Interviewer: The target is the phage gp6-like head-tail connector protein from Xanthomonadaceae.

Its sequence is: MRLRLITAPSDQVVTTAAARAQVNAYGTAQDAQLEAMIAAVVSGLDGYQGELGRALVEQEWELALDSFPPSAICLPLPPLLSVASVKYVDPDGVQQTMDPAGYTTEPGEHGFTMPVHGTCWPATRAQPLAVRVQFKAGYGTTGDKVPAAIRSAILLRVADLFENRESSIVGKSVAPNPTSDLLLFPFKLVRP

The starting minibinder is: SSYPAKYIRMMVKAMSKNLTKSLIPIVKEQFDEMFPEYADIKDVMVKVLEKLVKEGKKLGPEELAKVLRENLSPEQRKIFDSWMSQ

Here is the predicted structure of the unmutated complex.
Amino acid sequence: MRLRLITAPSDQVVTTAAARAQVNAYGTAQDAQLEAMIAAVVSGLDGYQGELGRALVEQEWELALDSFPPSAICLPLPPLLSVASVKYVDPDGVQQTMDPAGYTTEPGEHGFTMPVHGTCWPATRAQPLAVRVQFKAGYGTTGDKVPAAIRSAILLRVADLFENRESSIVGKSVAPNPTSDLLLFPFKLVRP
Amino acid sequence: SSYPAKYIRMMVKAMSKNLTKSLIPIVKEQFDEMFPEYADIKDVMVKVLEKLVKEGKKLGPEELAKVLRENLSPEQRKIFDSWMSQ
Repeated sequence: MRLRLITAPSDQVVTTAAARAQVNAYGTAQDAQLEAMIAAVVSGLDGYQGELGRALVEQEWELALDSFPPSAICLPLPPLLSVASVKYVDPDGVQQTMDPAGYTTEPGEHGFTMPVHGTCWPATRAQPLAVRVQFKAGYGTTGDKVPAAIRSAILLRVADLFENRESSIVGKSVAPNPTSDLLLFPFKLVRP
Repeated sequence: SSYPAKYIRMMVKAMSKNLTKSLIPIVKEQFDEMFPEYADIKDVMVKVLEKLVKEGKKLGPEELAKVLRENLSPEQRKIFDSWMSQ
């Protein structure tokens, strides 16, 4: 199984103005620094490398599999928005794109796609990464669609970075923020 | 540890360090979504937290847990105690 980012999110999860308010910065002199801190905190939470195992602002990924499963393809990085394409290498070694009418998709927290009732996935060549599913995931196209708890957790972590920006200790990490961790707890659960 | 136990221990720790009015509605919503079967316990905890914010009190984790527990019914305390001991 391999995940690859195809299209990065187009908006910040939290605004620079919200970050200024969080740290009581007056005026815009600190904006570049705050934007870098937002990006650093978000990069630790968002996407495949993030600690939430979720897509925050809408983004597009490719899932590559060695073969089709018996029925449903469960898509990672909830919440699933849509499946853009299903591609595969057929037994003759020719790359094919499935007709979208050939599969159905359940969006949301436990997103999946599967063949239309009464049909099966196509045969594939026996090789690594013969199947590729391109999908969109996230809470919406703008940061304000991301749950308030996640946005608040990000702002708390930005504030911790900002307050520790003058540390003389090279490589010092900010101690875990228990309020931020509490806010993120539901989004780390593996729920049936 | 059960998921309610993990959440409650984290909540007590977070609230003891930073008990603010803005966090209580978020905790209420999260608890109702994750653990609707314990909504009665959540209602008591929210009322206590709101009172503590209004009074401006800052309590350590042990004292906060004690205050929450003291406001629960005997049956609710049994559940709460099992969470805090996990």

Designer: Every structure and every effect on binding here is a computed prediction, not a measurement.

Interviewer: The first trial changes binder Lys17 to Ala. In helix 1, that lysine rests against target Pro178. What happens?

Designer: The edit is predicted to be harmful. Alanine only grazes Pro178, and binder Lys13 loses its contact with that proline too. Lysine's long carbon chain probably covers the ring better.

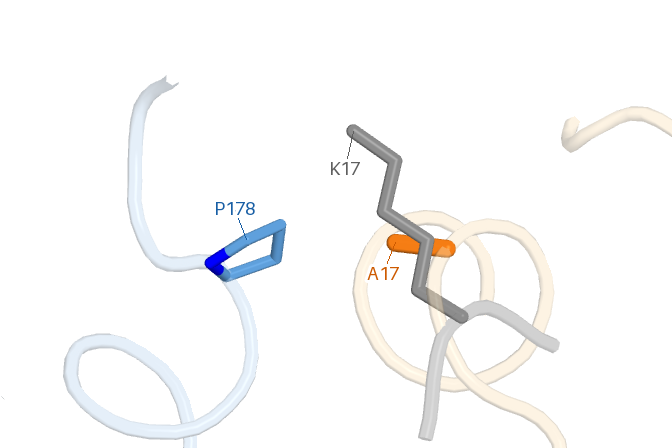
Binder Lys17 to Ala beside target Pro178, with the old side chain gray, the new one orange and the target blue. Here and below, any dashes link polar atoms that lie close in one sampled model; the text counts only contacts that most of the models share.

Interviewer: What about Asp32 to Asn, at a helix 2 position with no lasting target contact?

Designer: It is predicted to be advantageous, and this variant becomes the parent sequence for further edits. Asparagine removes a negative charge but also stays off the target, so the contacts don't explain the gain.

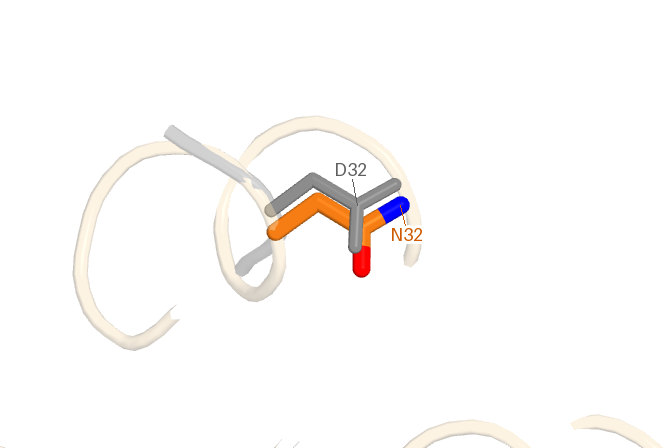
Binder Asp32 to Asn, with no target residue near enough to show.

Interviewer: Next come Tyr3 to Phe, Ala14 to Glu, Lys17 to Arg and Val27 to Ala. Tyr3 touches target Leu189; Ala14, target Pro178, Thr179 and Leu182; and Lys17, Pro178. Val27 just brushes Leu182.

Designer: The set is predicted to be severely damaging, and the binder can no longer be placed reliably. A charged glutamate in alanine's small space is a suspect, but this trial cannot separate the edits.

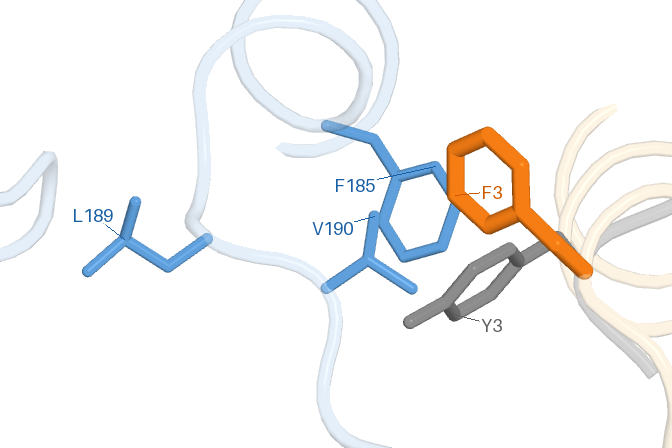
Binder Tyr3 to Phe near target Phe185, Leu189 and Val190.

Interviewer: And Tyr7 to Trp, Met10 to Tyr, Ala14 to Leu and Gln30 to Val? The first three all touch target Leu182, with Tyr7 and Met10 also on target Phe185. Gln30 hydrogen-bonds to the backbone of target Leu183.

Designer: The calculation strongly disfavors them and finds no convincing arrangement. Bulkier side chains may crowd the target helix, and valine's cannot form that hydrogen bond, though no single edit can be blamed.

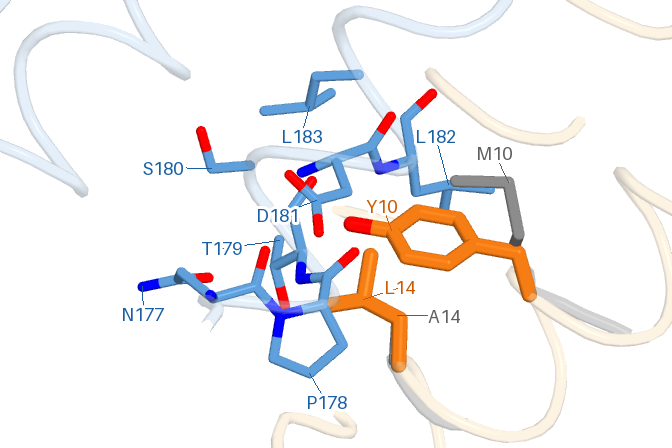
Binder Met10 to Tyr and Ala14 to Leu, overlaid on the earlier pose, along target Asn177 through Leu183.

Interviewer: How does Leu19 to Met fare? This binder loop residue has no persistent contact with the target.

Designer: The variant is predicted to bind far more weakly. Methionine finds no stable partner either, while binder Gln30 gains a hydrogen bond to the backbone of target Leu182. Neither accounts for the loss.

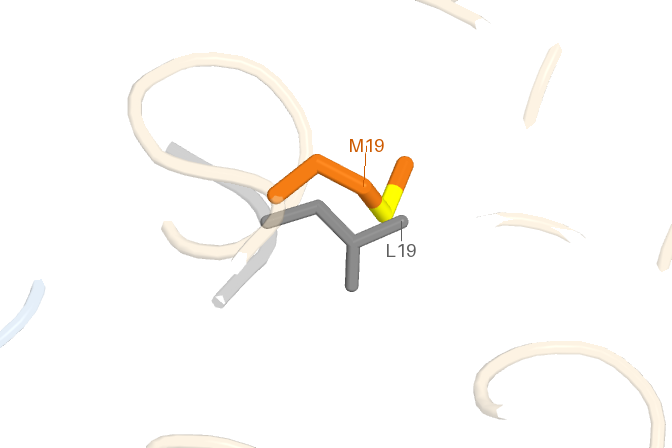
Binder Leu19 to Met, with the old binder overlaid on the new pose and no target residue nearby.

Interviewer: Binder Ile24, in helix 2, also lies off the interface. What does Ile24 to Ala do?

Designer: It is predicted to be very harmful. The target contacts stay the same, so perhaps the larger side chain supports the binder's own fold.

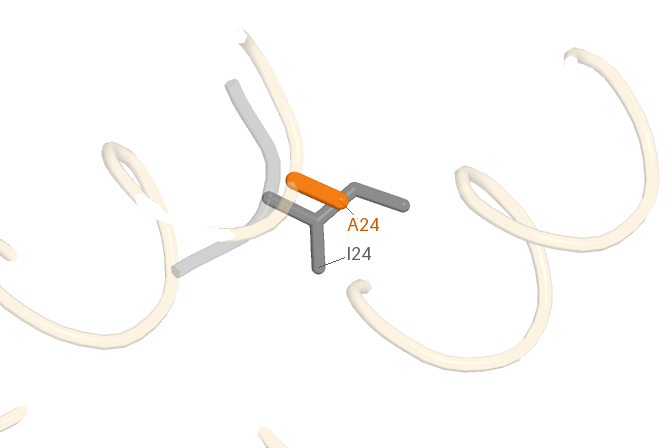
Binder Ile24 to Ala, with no target residue within drawing range.

Interviewer: What of Asn18 to Gly, in the loop, where asparagine lightly touches target Thr179?

Designer: The calculation favors it, and Gly18 joins the parent sequence. Glycine makes no lasting contact itself, but binder Ile26 gains target Ala148 and Ala149, and binder Leu23 trades target Thr179 for Leu183. Binder Ala14 and Met34 lose target Pro178 and Leu189, respectively. Glycine's backbone freedom may let helix 2 settle better.

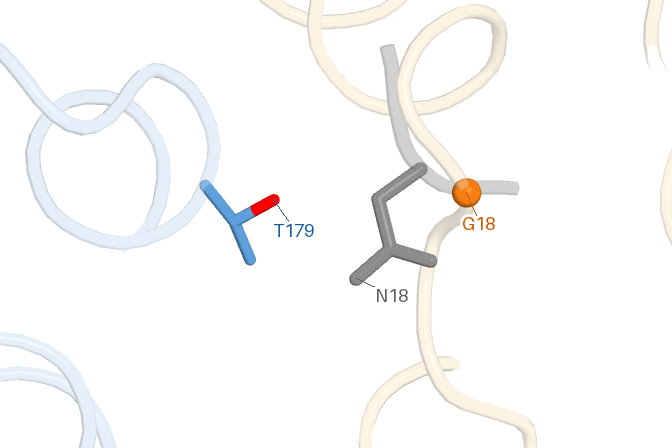
Binder Asn18 to Gly beside target Thr179.

Interviewer: Binder Tyr7 lies against target Leu182 and Phe185. What follows from Tyr7 to Ile?

Designer: That is predicted to be highly damaging, leaving no dependable placement for the binder. Isoleucine is hydrophobic, but its short, branched shape probably cannot replace a broad ring against those residues.

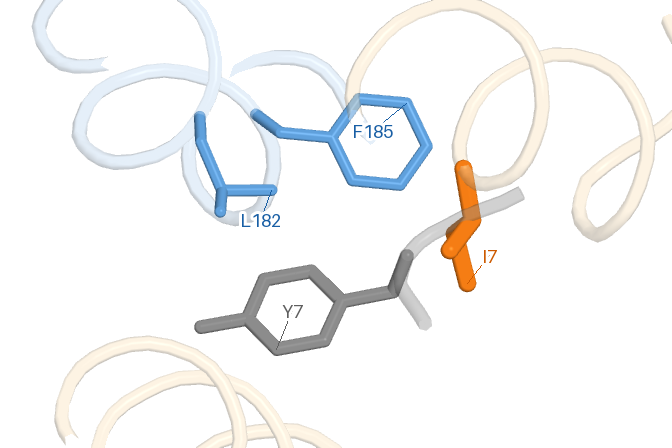
Binder Tyr7 to Ile with target Leu182 and Phe185.

Interviewer: Now take Tyr7 to Leu, Met11 to His, Ala14 to Leu and Leu23 to Met. Tyr7 and Met11 share target Leu182, Ala14 meets target Thr179, and Leu23 meets target Leu183.

Designer: Much weaker binding is predicted. Leu7 sits on target Phe185 and Leu189, while His11, Leu14 and Met23 all touch Leu182. Binder Met10 loses target Asp181 and Leu182, binder Lys6 loses Phe185, and binder Tyr3 reaches target Arg191 and Pro192. Together the edits seem to disturb the fit of helix 1.

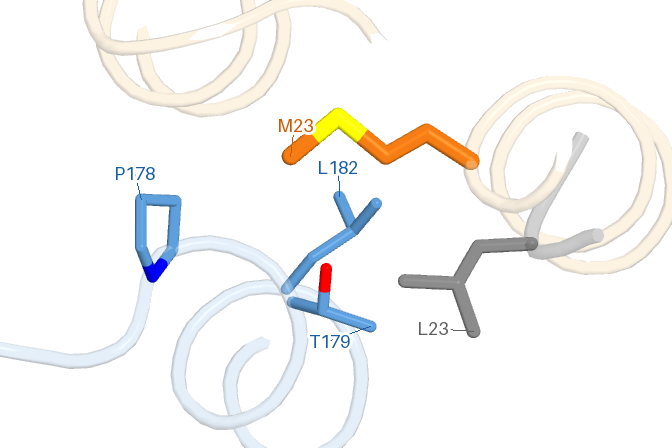
Binder Leu23 to Met near target Pro178, Thr179 and Leu182, with the old binder overlaid on the new pose.

Interviewer: What about Leu23 to Asp, replacing the helix 2 leucine that leans on target Leu183?

Designer: It is predicted to be tolerated, with little change, so the parent sequence stays. Aspartate hydrogen-bonds to target Ser152 and touches target Thr179, while binder Ala14 regains target Pro178. The polar bond may offset the lost hydrophobic contact.

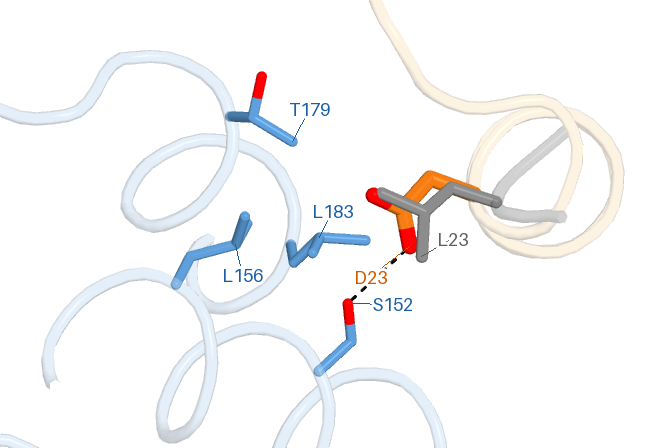
Binder Leu23 to Asp among target Ser152, Leu156, Thr179 and Leu183.

Interviewer: Another trial combines Met10 to Ile, Lys13 to Pro, Ala14 to Arg and Leu19 to Ala. Met10 covers target Asp181, Leu182 and Phe185, and Lys13 meets target Pro178. Ala14 touches target Thr179, which Leu19 skims.

Designer: This combination is heavily disfavored by the calculation, and no trustworthy complex emerges. Proline could break helix 1 and arginine could crowd the interface, but their separate effects are unknown.

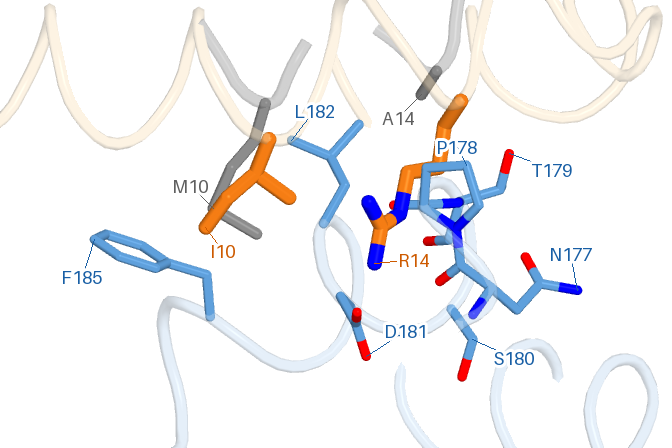
Binder Met10 to Ile and Ala14 to Arg, overlaid on the earlier pose, near target Pro178, Thr179, Asp181, Leu182 and Phe185.

Interviewer: And Gln30 to Arg? Besides bonding to the backbone of target Leu183, the glutamine nestles against that residue and target Pro186.

Designer: The edit is predicted to be very harmful. Arginine keeps Pro186 and reaches target Phe187, but loses Leu183 and the hydrogen bond. Glutamine's amide probably has the length and geometry that this backbone site needs.

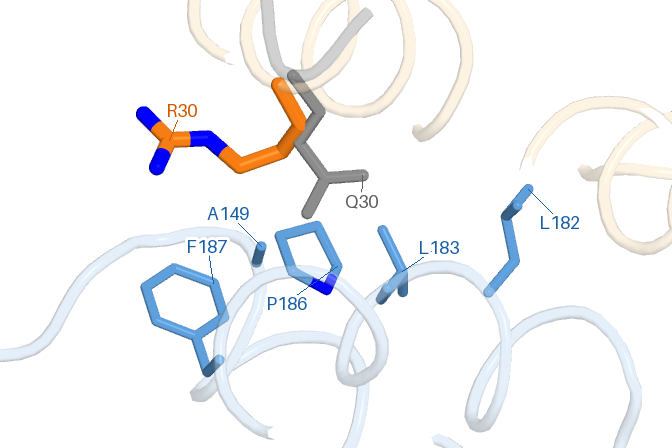
Binder Gln30 to Arg near target Leu183, Pro186 and Phe187.

Interviewer: What does Ala14 to Glu do alone? In the parent sequence, the alanine sits against target Thr179.

Designer: This variant is predicted to bind much more weakly. Glutamate lies against target Pro178 and Asp181, bringing negative charges together. The binder shifts, and its Lys6, Leu23 and Ile26 lose target Phe185, Leu183 and Ala148, respectively, though other contacts form. Repulsion is a likely cause, and size may matter too, since the combinations with leucine or arginine here also fare badly.

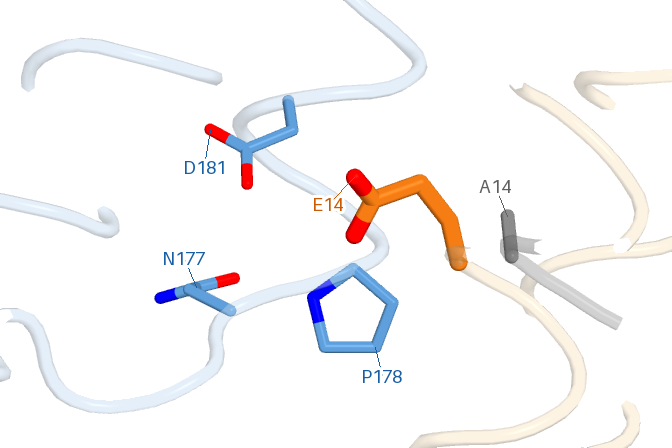
Binder Ala14 to Glu near target Asn177, Pro178 and Asp181, with the old binder overlaid on the new pose.

Interviewer: How about Leu19 to Asn, where the leucine only grazes target Thr179?

Designer: The calculation strongly disfavors it. Asparagine has no regular target contact, and despite gains elsewhere, binder Met11, Ala14 and Leu23 lose target Leu182, Thr179 and Leu183, respectively. Leucine may help position the loop and its flanking helices, though the earlier methionine result suggests hydrophobicity alone is not enough.

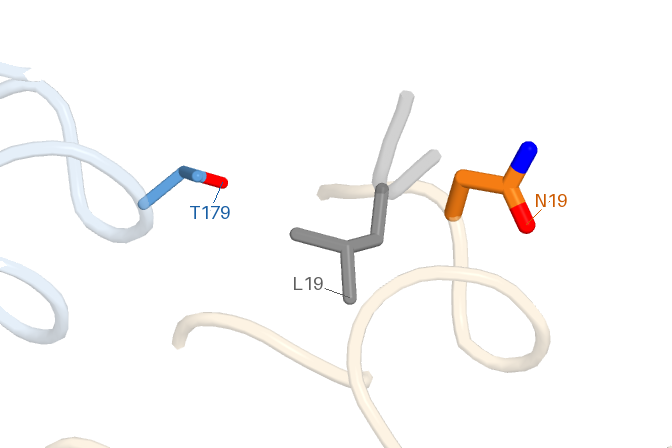
Binder Leu19 to Asn beside target Thr179.

Interviewer: Consider Arg9 to Lys, Leu19 to Met, Leu23 to Asp and Pro25 to Glu. Arg9 and Pro25 are off the interface, Leu19 brushes target Thr179, and Leu23 rests on target Leu183.

Designer: Together they are predicted to be helpful, and all four enter the parent sequence. Met19 and Asp23 both settle against Thr179, Asp23 hydrogen-bonds to target Ser152, and binder Ala14 regains target Pro178. Lys9 and Glu25 stay clear of the target. Alone, Asp23 is neutral and Met19, in a parent sequence lacking Gly18, is strongly disfavored. The benefit therefore seems to depend on context, and no one edit earns the credit.

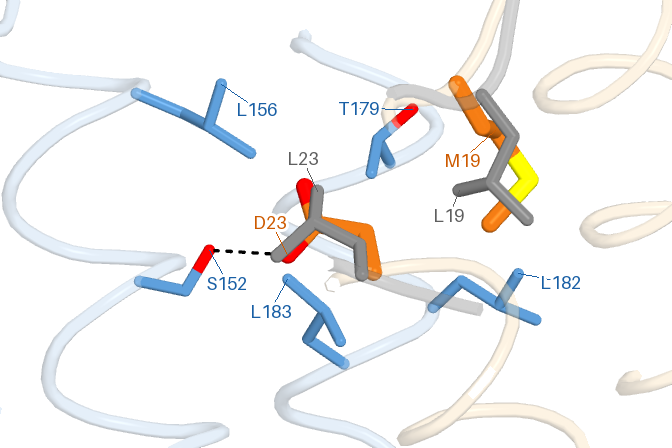
Binder Leu23 to Asp and Leu19 to Met near target Ser152, Leu156, Thr179, Leu182 and Leu183.

Interviewer: What about Lys17 to Ala, Asp23 to His, Val27 to Ala and Met45 to Leu? Lys17 touches target Pro178, Asp23 bonds to target Ser152, and Val27 now presses on target Leu182. Met45, in helix 3, has no target partner.

Designer: The set is predicted to be harmless but no better, so it is not kept. Ala17 hardly reaches Pro178, while Ala27 keeps Leu182. His23 gives up the hydrogen bond and lies against target Leu156, Thr179 and Leu183. Binder Ala14 and Met19 gain Leu182, whereas binder Ile26 and Met34 lose target Ala148 and Phe185, respectively. Gains and losses plausibly cancel.

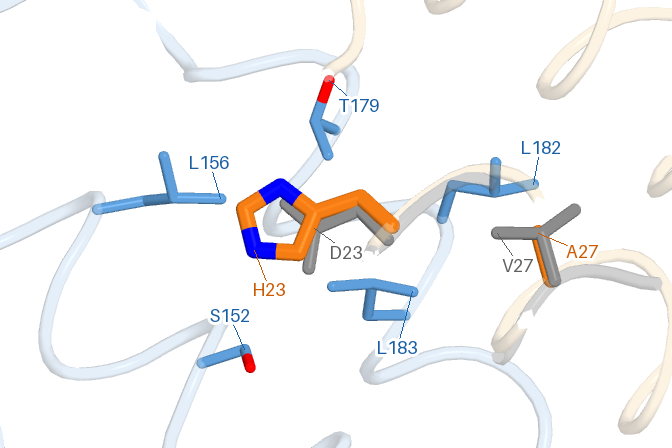
Binder Asp23 to His and Val27 to Ala near target Ser152, Leu156, Thr179, Leu182 and Leu183.

Interviewer: And Tyr7 to Glu, replacing the ring that covers target Leu182 and Phe185?

Designer: It is predicted to be severely damaging, and the binder's position becomes uncertain. Burying a carboxylate against those nonpolar side chains is probably costly.

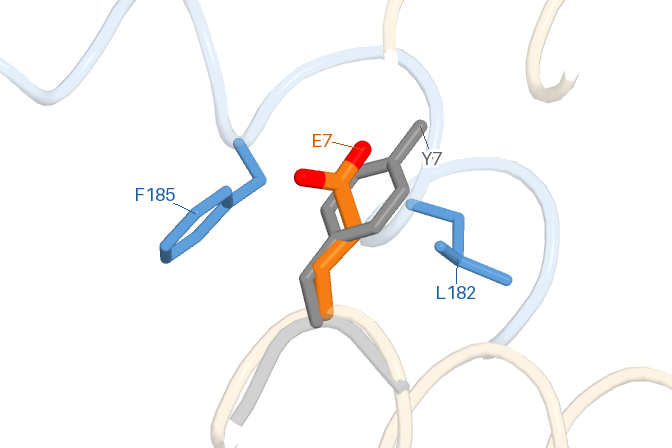
Binder Tyr7 to Glu with target Leu182 and Phe185.

Interviewer: Which design comes out best overall?

Designer: The one carrying Arg9 to Lys, Asn18 to Gly, Leu19 to Met, Leu23 to Asp, Pro25 to Glu and Asp32 to Asn. It is predicted to bind far more tightly than the starting design, with a confidently modelled interface.

Its sequence is: SSYPAKYIKMMVKAMSKGMTKSDIEIVKEQFNEMFPEYADIKDVMVKVLEKLVKEGKKLGPEELAKVLRENLSPEQRKIFDSWMSQ

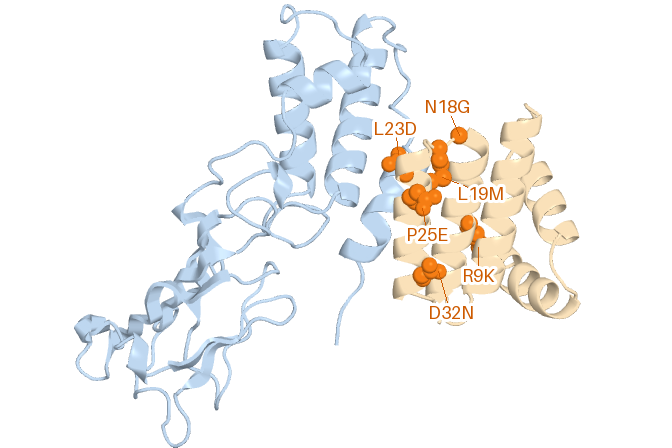
The whole final complex, with the target pale blue, the binder pale orange and side chains that differ from the start as orange spheres.

Interviewer: So what does this target want from a binder?

Designer: The predictions favor hydrophobic cover for the target helix around Leu182 and Phe185, supplied by binder Tyr7, Met10, Met11, Val27 and Met34, with Tyr3, Lys6 and Lys17 at the margins. On the binder, they prefer tyrosine's ring at 7, a small alanine at 14, and glutamine at 30 to bond with the backbone of target Leu183.

They also favor glycine at 18, which accompanies binder Ile26 reaching target Ala148 and Ala149. Position 23 is more permissive, accepting leucine against target Leu183 or aspartate bonded to target Ser152. Methionine at 19 is favored only in combination with other edits.

The calculations argue against isoleucine or glutamate at 7, arginine at 30, asparagine at 19, and negative charge or probably bulk at 14, near target Asp181. They also disfavor trimming binder Ile24, even though it has no lasting contact with the target.